The binder, a 63-residue miniprotein, covered a largely polar surface of helices, loops and strands on a Paenibacillus protein containing a Phage-Barnase-EndoU-ColicinE5/D-RelE like nuclease 4 domain.

Target: MGLLTVEQLLTLNKIPKSSELTLKIITDFYLQHLSDRQFRMEIASPLKEIRIRFERGNLAHLLGIHHILGNHGGGYNGFIQLNNENITFESLKAANNRTFKDDELRMLCFPFLYQMMQKPQLQLAKSNDPTQASFVFRHPLSQKFCEFRIRKINKDPESRFYSPLSFRVGRSEPFTQVKVRNVETLDLNDSY

Starting binder: MDDDEDWHVDYHYFEPDANGKVDMTNEDSLRYIMIDEHGVRHVVREADMTPAQRRALEIYNRY

Here is the predicted structure of the unmutated complex.
């Protein structure tokens, strides 16, 4: 009965069991492999590239903590509480078990986001996307998909930076595919 | 009049008091880092939000 290691989360091939994972392990994974970095992707269309920036303050939102704890568990202070283990699966269940159950799957699937950045399956967001996303990353799981939505930070056509908008697990409909030719990890503030 | 500026929320935090202490039950300390269409970051209180900023906050809170 062992917890998964951060290294094992990088190559998952199935949804982890809740007994194999903690929010602290997910936080360590985020810090070690996603946070404080940008992922540069060369796009095989008239567009040239996109760069997705991950910040520490994004984590709690992407896990859905704000749905369960509201502002107290979201944002940068939510990240701090995840990192010092003041927010745990047990504390979330105690606070609001029903909403926790609604968001549990995306917490368990969150580690797939690393693979989604390394071998992206990218598509345009629909023009009527309710989140106003620019792009959607999709990752197939057994009978569902992980979806990661990003939004352009600056509307200037020369800008190529995007921020995380949402992560969810569920049904997913294909839309206009965007071929990605190369992926590169860069420091968060690399403007090159 | 149609100032439907394109905003989004990056994240939020609770501003520390004069002693450097954070009280997350103090709603008056809540601050949102909001990004405008030019990529400029603004520190915004919910009470001071424009309608466009409130729509961005609703998206942020929902998803």
């Amino acid at each position: 009965m062992g917890l998964l290691t951060v290294e094992q989360l990088l190559t998952l091939n199935k949804i982890p069991k809740s007994s194999e994972l903690t929010l602290k392990i997910i936080t360590d994974f985020y810090l070690q492999h996603l946070s404080d970095r940008q992922f540069r992707m060369e796009i095989a269309s008239p567009l040239k590239e996109i760069r997705i920036r991950f910040e520490r303050g994004n984590l709690a939102h992407l896990l859905g903590i704000h749905h369960i704890l509201g502002n107290h568990g979201g944002g940068y202070n939510g990240f701090i509480q995840l990192n010092n283990e003041n927010i745990t699966f047990e504390s979330l269940k105690a606070a609001n078990n029903r909403t926790f159950k609604d968001d549990e799957l995306r917490m368990l699937c969150f580690p797939f986001l690393y693979q989604m950045m390394q071998k992206p399956q990218l598509q345009l967001a629909k023009s009527n996307d309710p989140t106003q996303a620019s792009f959607v990353f999709r990752h197939p799981l057994s009978q569902k998909f992980c979806e990661f939505r990003i939004r352009k930070i600056n509307k200037d056509p020369e800008s190529r930076f995007y921020s995380p908008l949402s992560f969810r697990v569920g049904r997913s409909e294909p839309f206009t595919q965007v071929k990605v030719r190369n992926v590169e990890t860069l420091d968060l503030n690399d403007s090159y | 009049m149609d100032d439907d500026e394109d905003w989004h929320v990056d994240y939020h935090y609770f501003e520390p008091d004069a002693n450097g202490k954070v009280d997350m039950t103090n709603e008056d300390s809540l601050r949102y880092i909001m990004i405008d269409e030019h990529g400029v970051r603004h520190v915004v209180r919910e009470a001071d939000m424009t309608p466009a900023q409130r729509r961005a906050l609703e998206i942020y809170n929902r998803y």

All structures and binding outcomes here were computed, and none was tested by experiment.

## H38D

The binder's loop residue His38 hydrogen-bonded through its backbone to the target's Asn154. The model suggested that H38D left affinity about where it was. Aspartate kept that bond, which needs no particular side chain, and the starting design remained the running best.

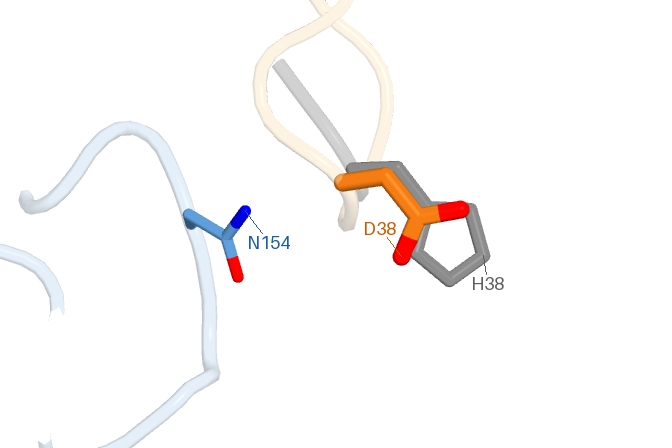
H38D beside the target's Asn154, with the old side chain gray, the new one orange and target residues blue. Only one of the repeated predictions is pictured each time, with dashes for its possible hydrogen bonds; a bond that most other predictions lack is treated as absent in the text.

## I59D

Ile59, in the binder's helix, packed against the target's Thr131 and Gln132. For I59D, the predicted outcome was a loss of affinity. The mutant could not be placed reliably, but a charge may be costly where a nonpolar side chain had rested.

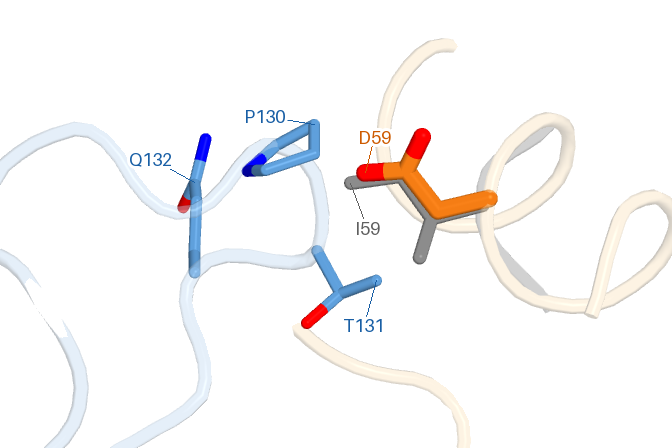
I59D with the target's Pro130, Thr131 and Gln132.

## D36G+Q53M

Asp36, in the binder's second strand, grazed the target's Ile153, while the helical Gln53 had no stable contact. There was reason to expect that D36G+Q53M made binding much stronger, and it became the running best.

Gly36 only brushed the target's Ile153 and Asn154, and Met53 stayed clear. Elsewhere, the binder's Tyr11 gained packing and a hydrogen bond with the target's Glu55, while contacts with its Gln81 and Asn154 were lost. Those Tyr11 contacts had also appeared with H38D, so they hardly explained the gain, and neither mutation could be credited alone.

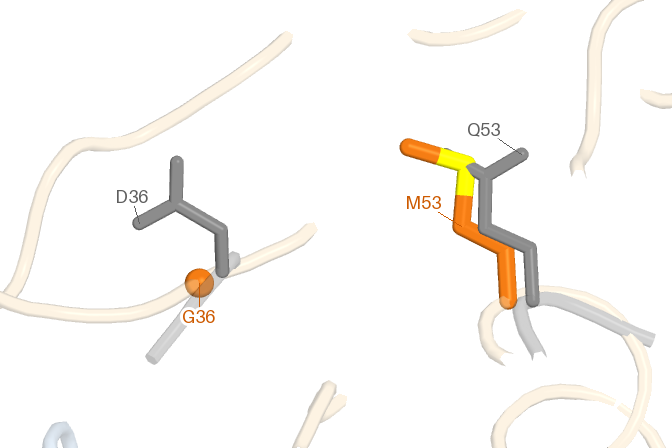
D36G+Q53M, with no target residue near enough to draw.

## F14Y

Phe14, in the binder's first strand, packed against the target's Asn71, His72 and Asn77, and its backbone bonded to Asn77. F14Y left modelled affinity higher than before and was carried forward. Tyrosine kept all these contacts, and the binder's His8 gained a hydrogen bond to the backbone of the target's Pro164. The hydroxyl may suit these polar surroundings, though it showed no bond of its own.

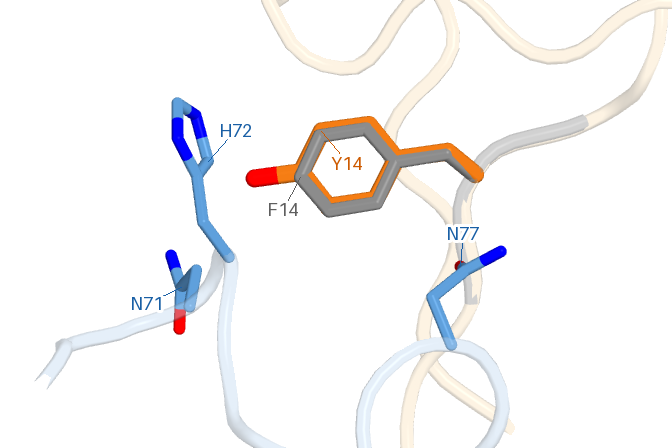
F14Y with the target's Asn71, His72 and Asn77.

## E5K

The binder's Glu5 lay in a loop, just within reach of the target's Arg151. The prediction for E5K was essentially no change in affinity. Lysine found no lasting partner, suggesting that charge mattered little here, and the mutation was not kept.

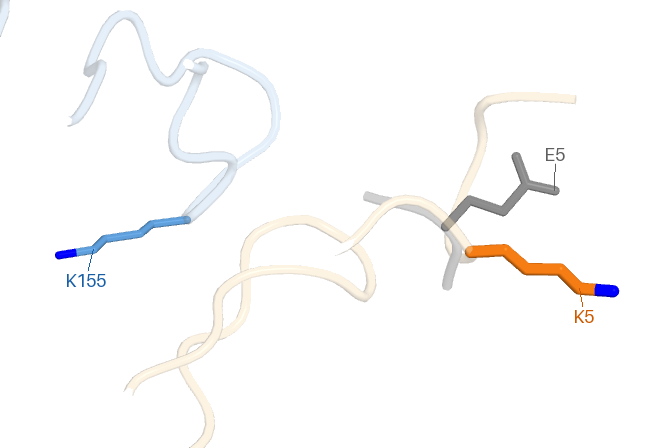
E5K near the target's Lys155.

## I35L+I59A

The binder's strand residue Ile35 packed against the target's Ile153, and Ile59 against its Thr131 and Gln132. I35L+I59A was expected to make binding neither stronger nor weaker, so the running best stood. Leucine preserved the hydrophobic contact, while alanine lost touch with the target. Unless the two mutations offset each other, the earlier trouble with Asp59 probably came from its charge more than from lost packing.

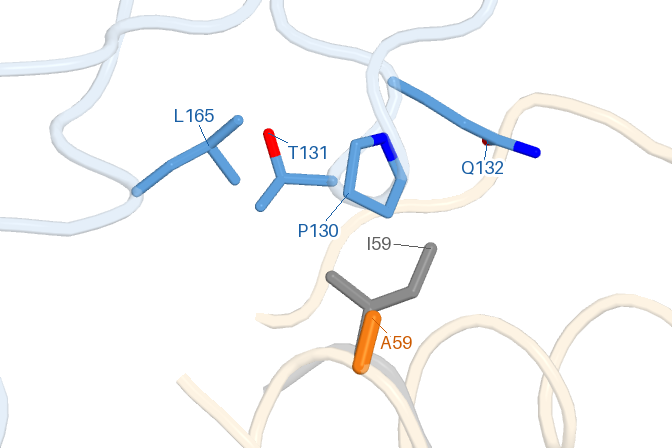
I59A with the target's Pro130, Thr131, Gln132 and Leu165.

## Y14N

The binder's Tyr14 lay against the target's Asn71, His72 and Asn77. The model suggested that Y14N left affinity far lower. Asparagine only skimmed Asn77, without the backbone bond, and the binder's His12 lost its packing on Asn71. A small amide apparently could not replace the ring's broad face.

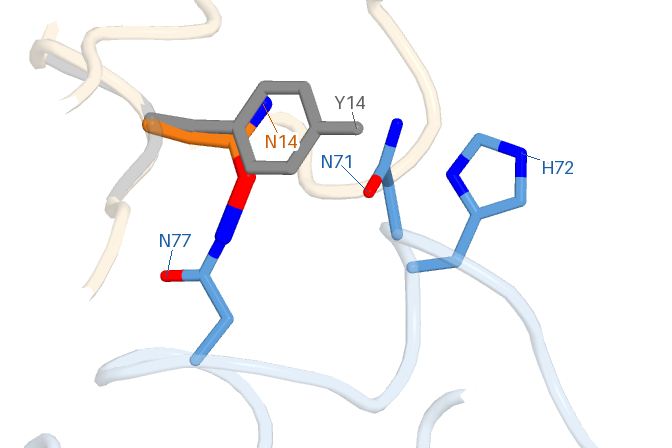
Y14N with the target's Asn71, His72 and Asn77.

## Y14Q

Y14Q put a longer amide in place of the same ring and its three packing partners. The predicted outcome was a large loss of affinity. No trustworthy pose emerged, but the two amides together pointed to a need for aromatic bulk.

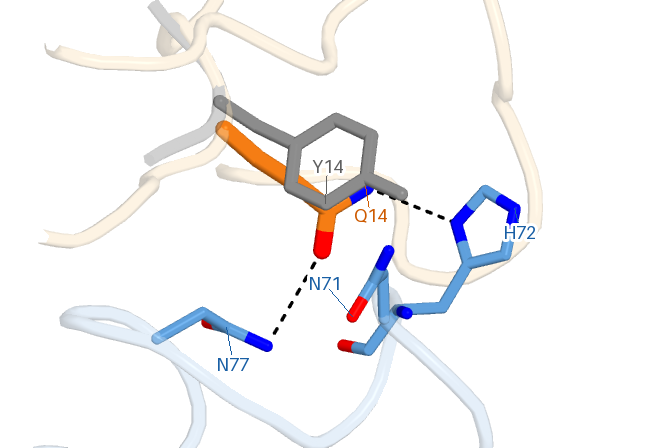
Y14Q with the target's Asn71, His72 and Asn77.

## D10S

Asp10, in the binder's first strand, bonded to the target's Asn58 through both backbone and side chain, but sat near the like-charged Glu55. There was reason to expect about the same binding from D10S, which was not adopted. Serine kept only the backbone bond, so relief from repulsion may have been cancelled by the lost side-chain bond.

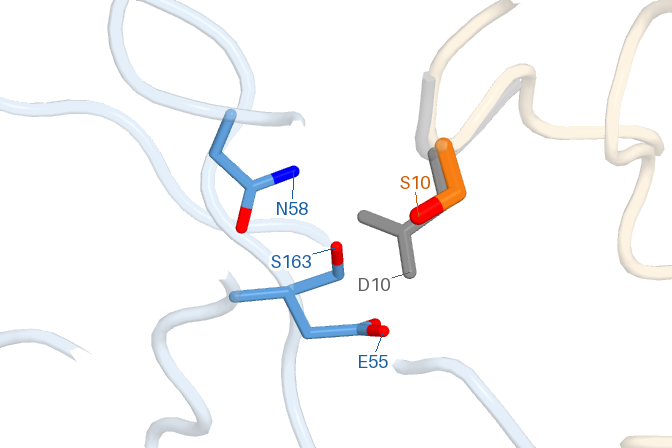
D10S with the target's Glu55, Asn58 and Ser163.

## H12S+R41Q

The binder's His12 packed against the target's Asn71, Gly74 and Gly75, hydrogen-bonded to the Asn71 backbone, and paired backbone to backbone with Tyr76. Arg41, in the binder's third strand, formed a salt bridge with the target's Glu55, close to its like-charged Arg53. H12S+R41Q left modelled affinity far lower.

Ser12 retained only the backbone pairing, and Gln41 made no persistent contact. Losing the ring, the salt bridge or both could have been responsible.

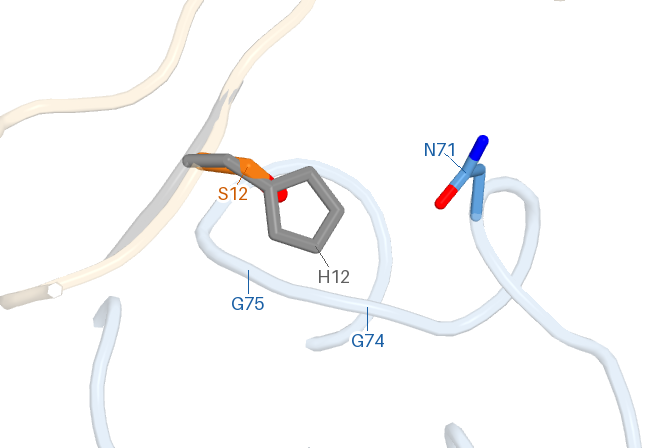
H12S with the target's Asn71, Gly74 and Gly75.

## Y60E

Tyr60, in the binder's helix, packed against the target's His61 and bonded to it through the backbone. For Y60E, the prediction was a steep loss of affinity. The pose was too uncertain to read, though glutamate plausibly lacked the flat surface that tyrosine offered the histidine.

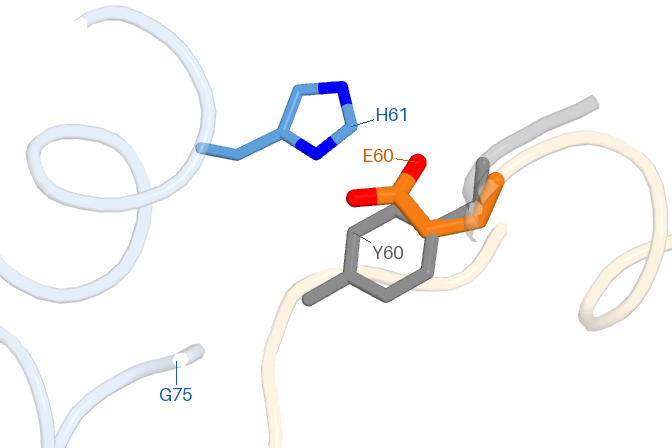
Y60E with the target's His61 and Gly75.

## H38N

In the running best, the binder's His38 only grazed the target's Asn154 and Asp156. H38N was expected to leave binding much the same, and was not kept. Asparagine restored the backbone bond to Asn154, and the binder's Glu37 gained contacts with the target's Lys155, including a salt bridge. Such exposed interactions may add little because water competes for them.

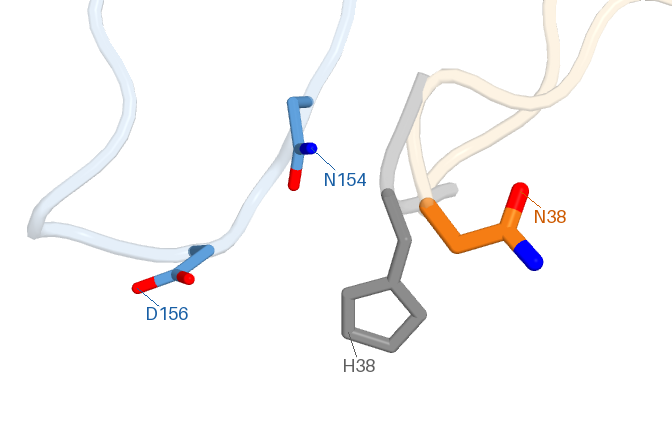
H38N with the target's Asn154 and Asp156.

## D4V+V22T

Of these two binder loop residues, Asp4 had no regular partner and Val22 lightly touched the target's Asn77. The model suggested that D4V+V22T left affinity where it was, so the running best stayed. Val4 remained unengaged and Thr22 touched Asn77 just as lightly, consistent with both being peripheral.

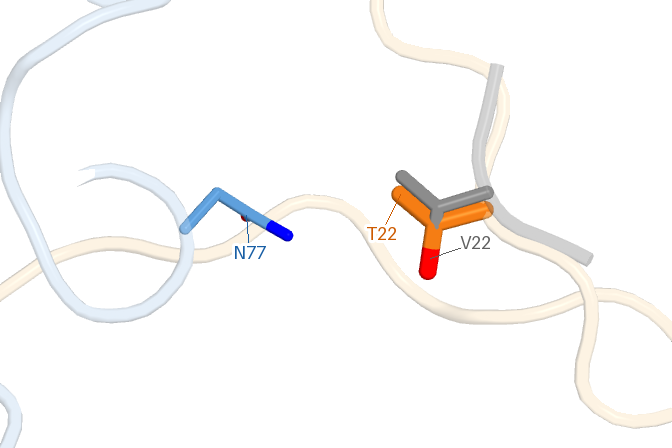
V22T beside the target's Asn77.

## D4N

D4N removed the charge from the binder's unengaged Asp4. The predicted outcome was no real change in affinity, and it was set aside. Asparagine found no partner either, and renewed contacts between the binder's Glu37 and the target's Lys155 brought no evident benefit.

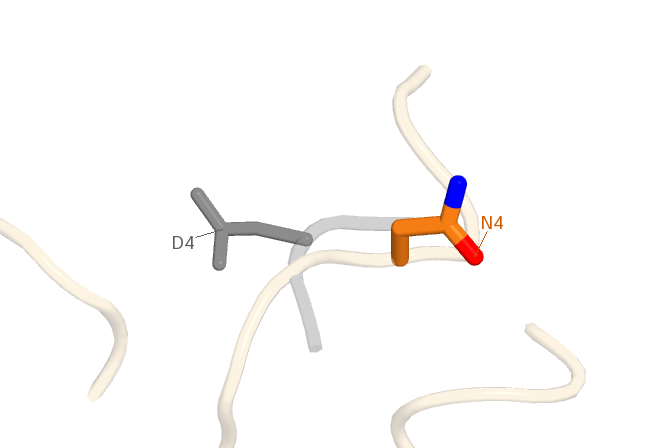
D4N, with the old binder laid onto the new pose and no target residue near enough to draw.

## D6Q+H38F

The binder's loop residue Asp6 formed a salt bridge with the target's Arg151 and packed against its Lys155, while His38 skimmed its Asn154 and Asp156. There was reason to expect that D6Q+H38F made binding neither stronger nor weaker, and it was not retained. Gln6 packed against Arg151, and Phe38 merely brushed Asn154 and Lys155. The salt bridge seemed replaceable, at least in this pairing.

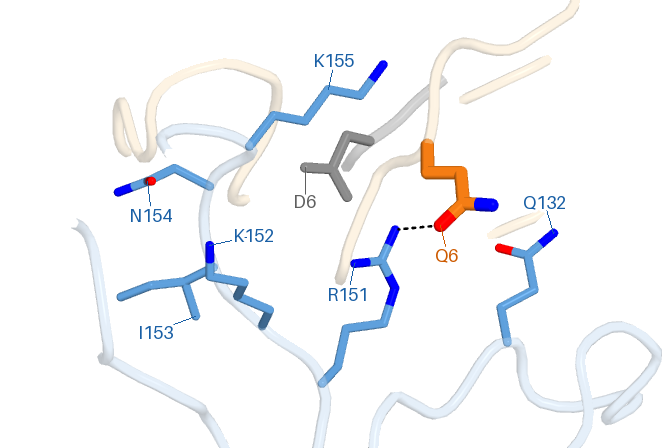
D6Q with the target's Gln132, Arg151, Lys152, Ile153, Asn154 and Lys155.

## H12F

The binder's His12 lay against the target's Asn71, Gly74 and Gly75, with its side chain bonded to the Asn71 backbone. H12F left modelled affinity far lower. Phenylalanine kept the packing and the backbone pairing with the target's Tyr76 but could not make that side-chain bond, and the binder's Tyr14 lost its packing on the target's His72. The site probably needed a ring able to hydrogen-bond, which serine had not supplied either.

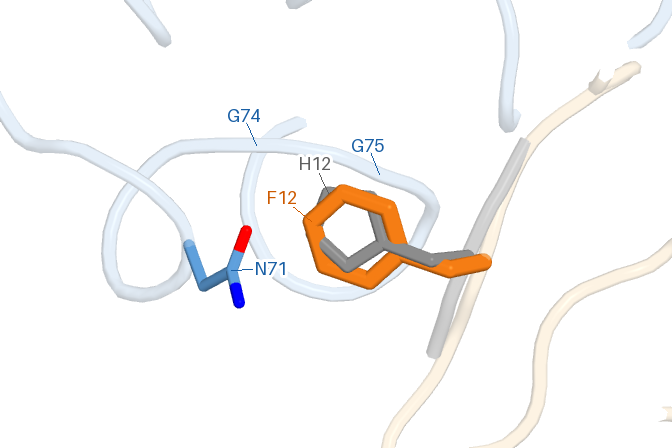
H12F with the target's Asn71, Gly74 and Gly75.

## D10N

The binder's Asp10 bonded to the target's Asn58 while facing the negative charge of Glu55. For D10N, the prediction was a gain of affinity, making it the running best. Asparagine kept both bonds to Asn58 and added one to Glu55. Unlike serine, it apparently removed the repulsion without giving up a hydrogen bond.

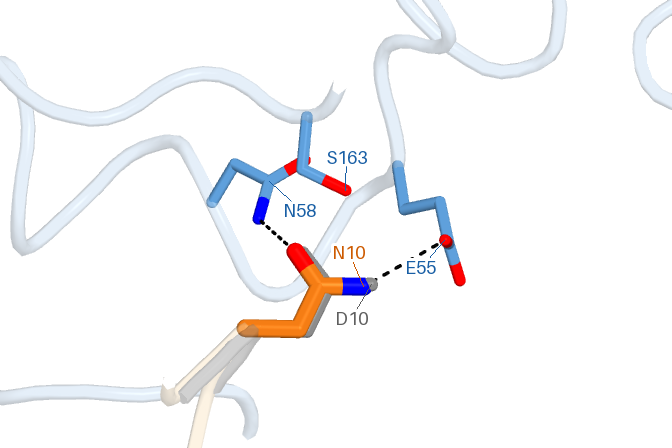
D10N with the target's Glu55, Asn58 and Ser163.

## The overall best and what the target wants

The best design carried D10N+F14Y+D36G+Q53M. It had a confidently modelled interface and was predicted to bind far better than the start.

Final binder: MDDDEDWHVNYHYYEPDANGKVDMTNEDSLRYIMIGEHGVRHVVREADMTPAMRRALEIYNRY

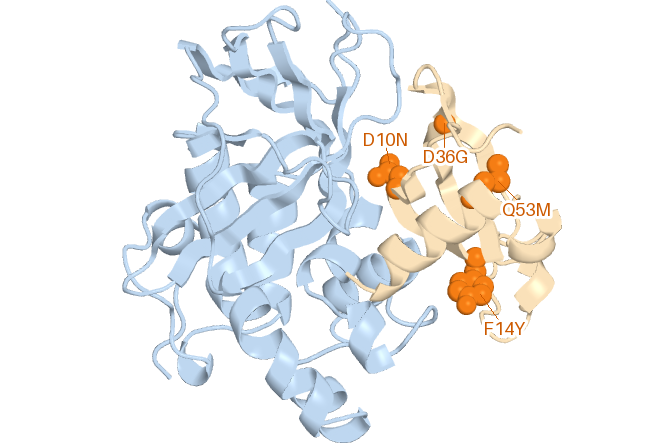
The final complex, with the target pale blue, the binder pale orange and side chains that differ from the start as orange spheres.

The predictions favor a binder anchored by its first strand. Position 10 prefers a neutral amide that bonds to the target's Glu55 and Asn58. Position 12 favors histidine, combining packing with a bond to the target's Asn71 backbone. Position 14 wants an aromatic ring, preferably tyrosine, against the target's Asn71, His72 and Asn77.

Beyond that strand, they favor keeping the binder's Tyr60 against the target's His61, and Gly36 with Met53 as a pair, though that gain remains unexplained. The salt bridge from the binder's Arg41 to the target's Glu55 is prudent to keep, but was never tested alone. Binder positions 4, 5 and 38 appear tolerant. The substitutions to avoid are acids at 59 and 60, amides at 14, and phenylalanine at 12.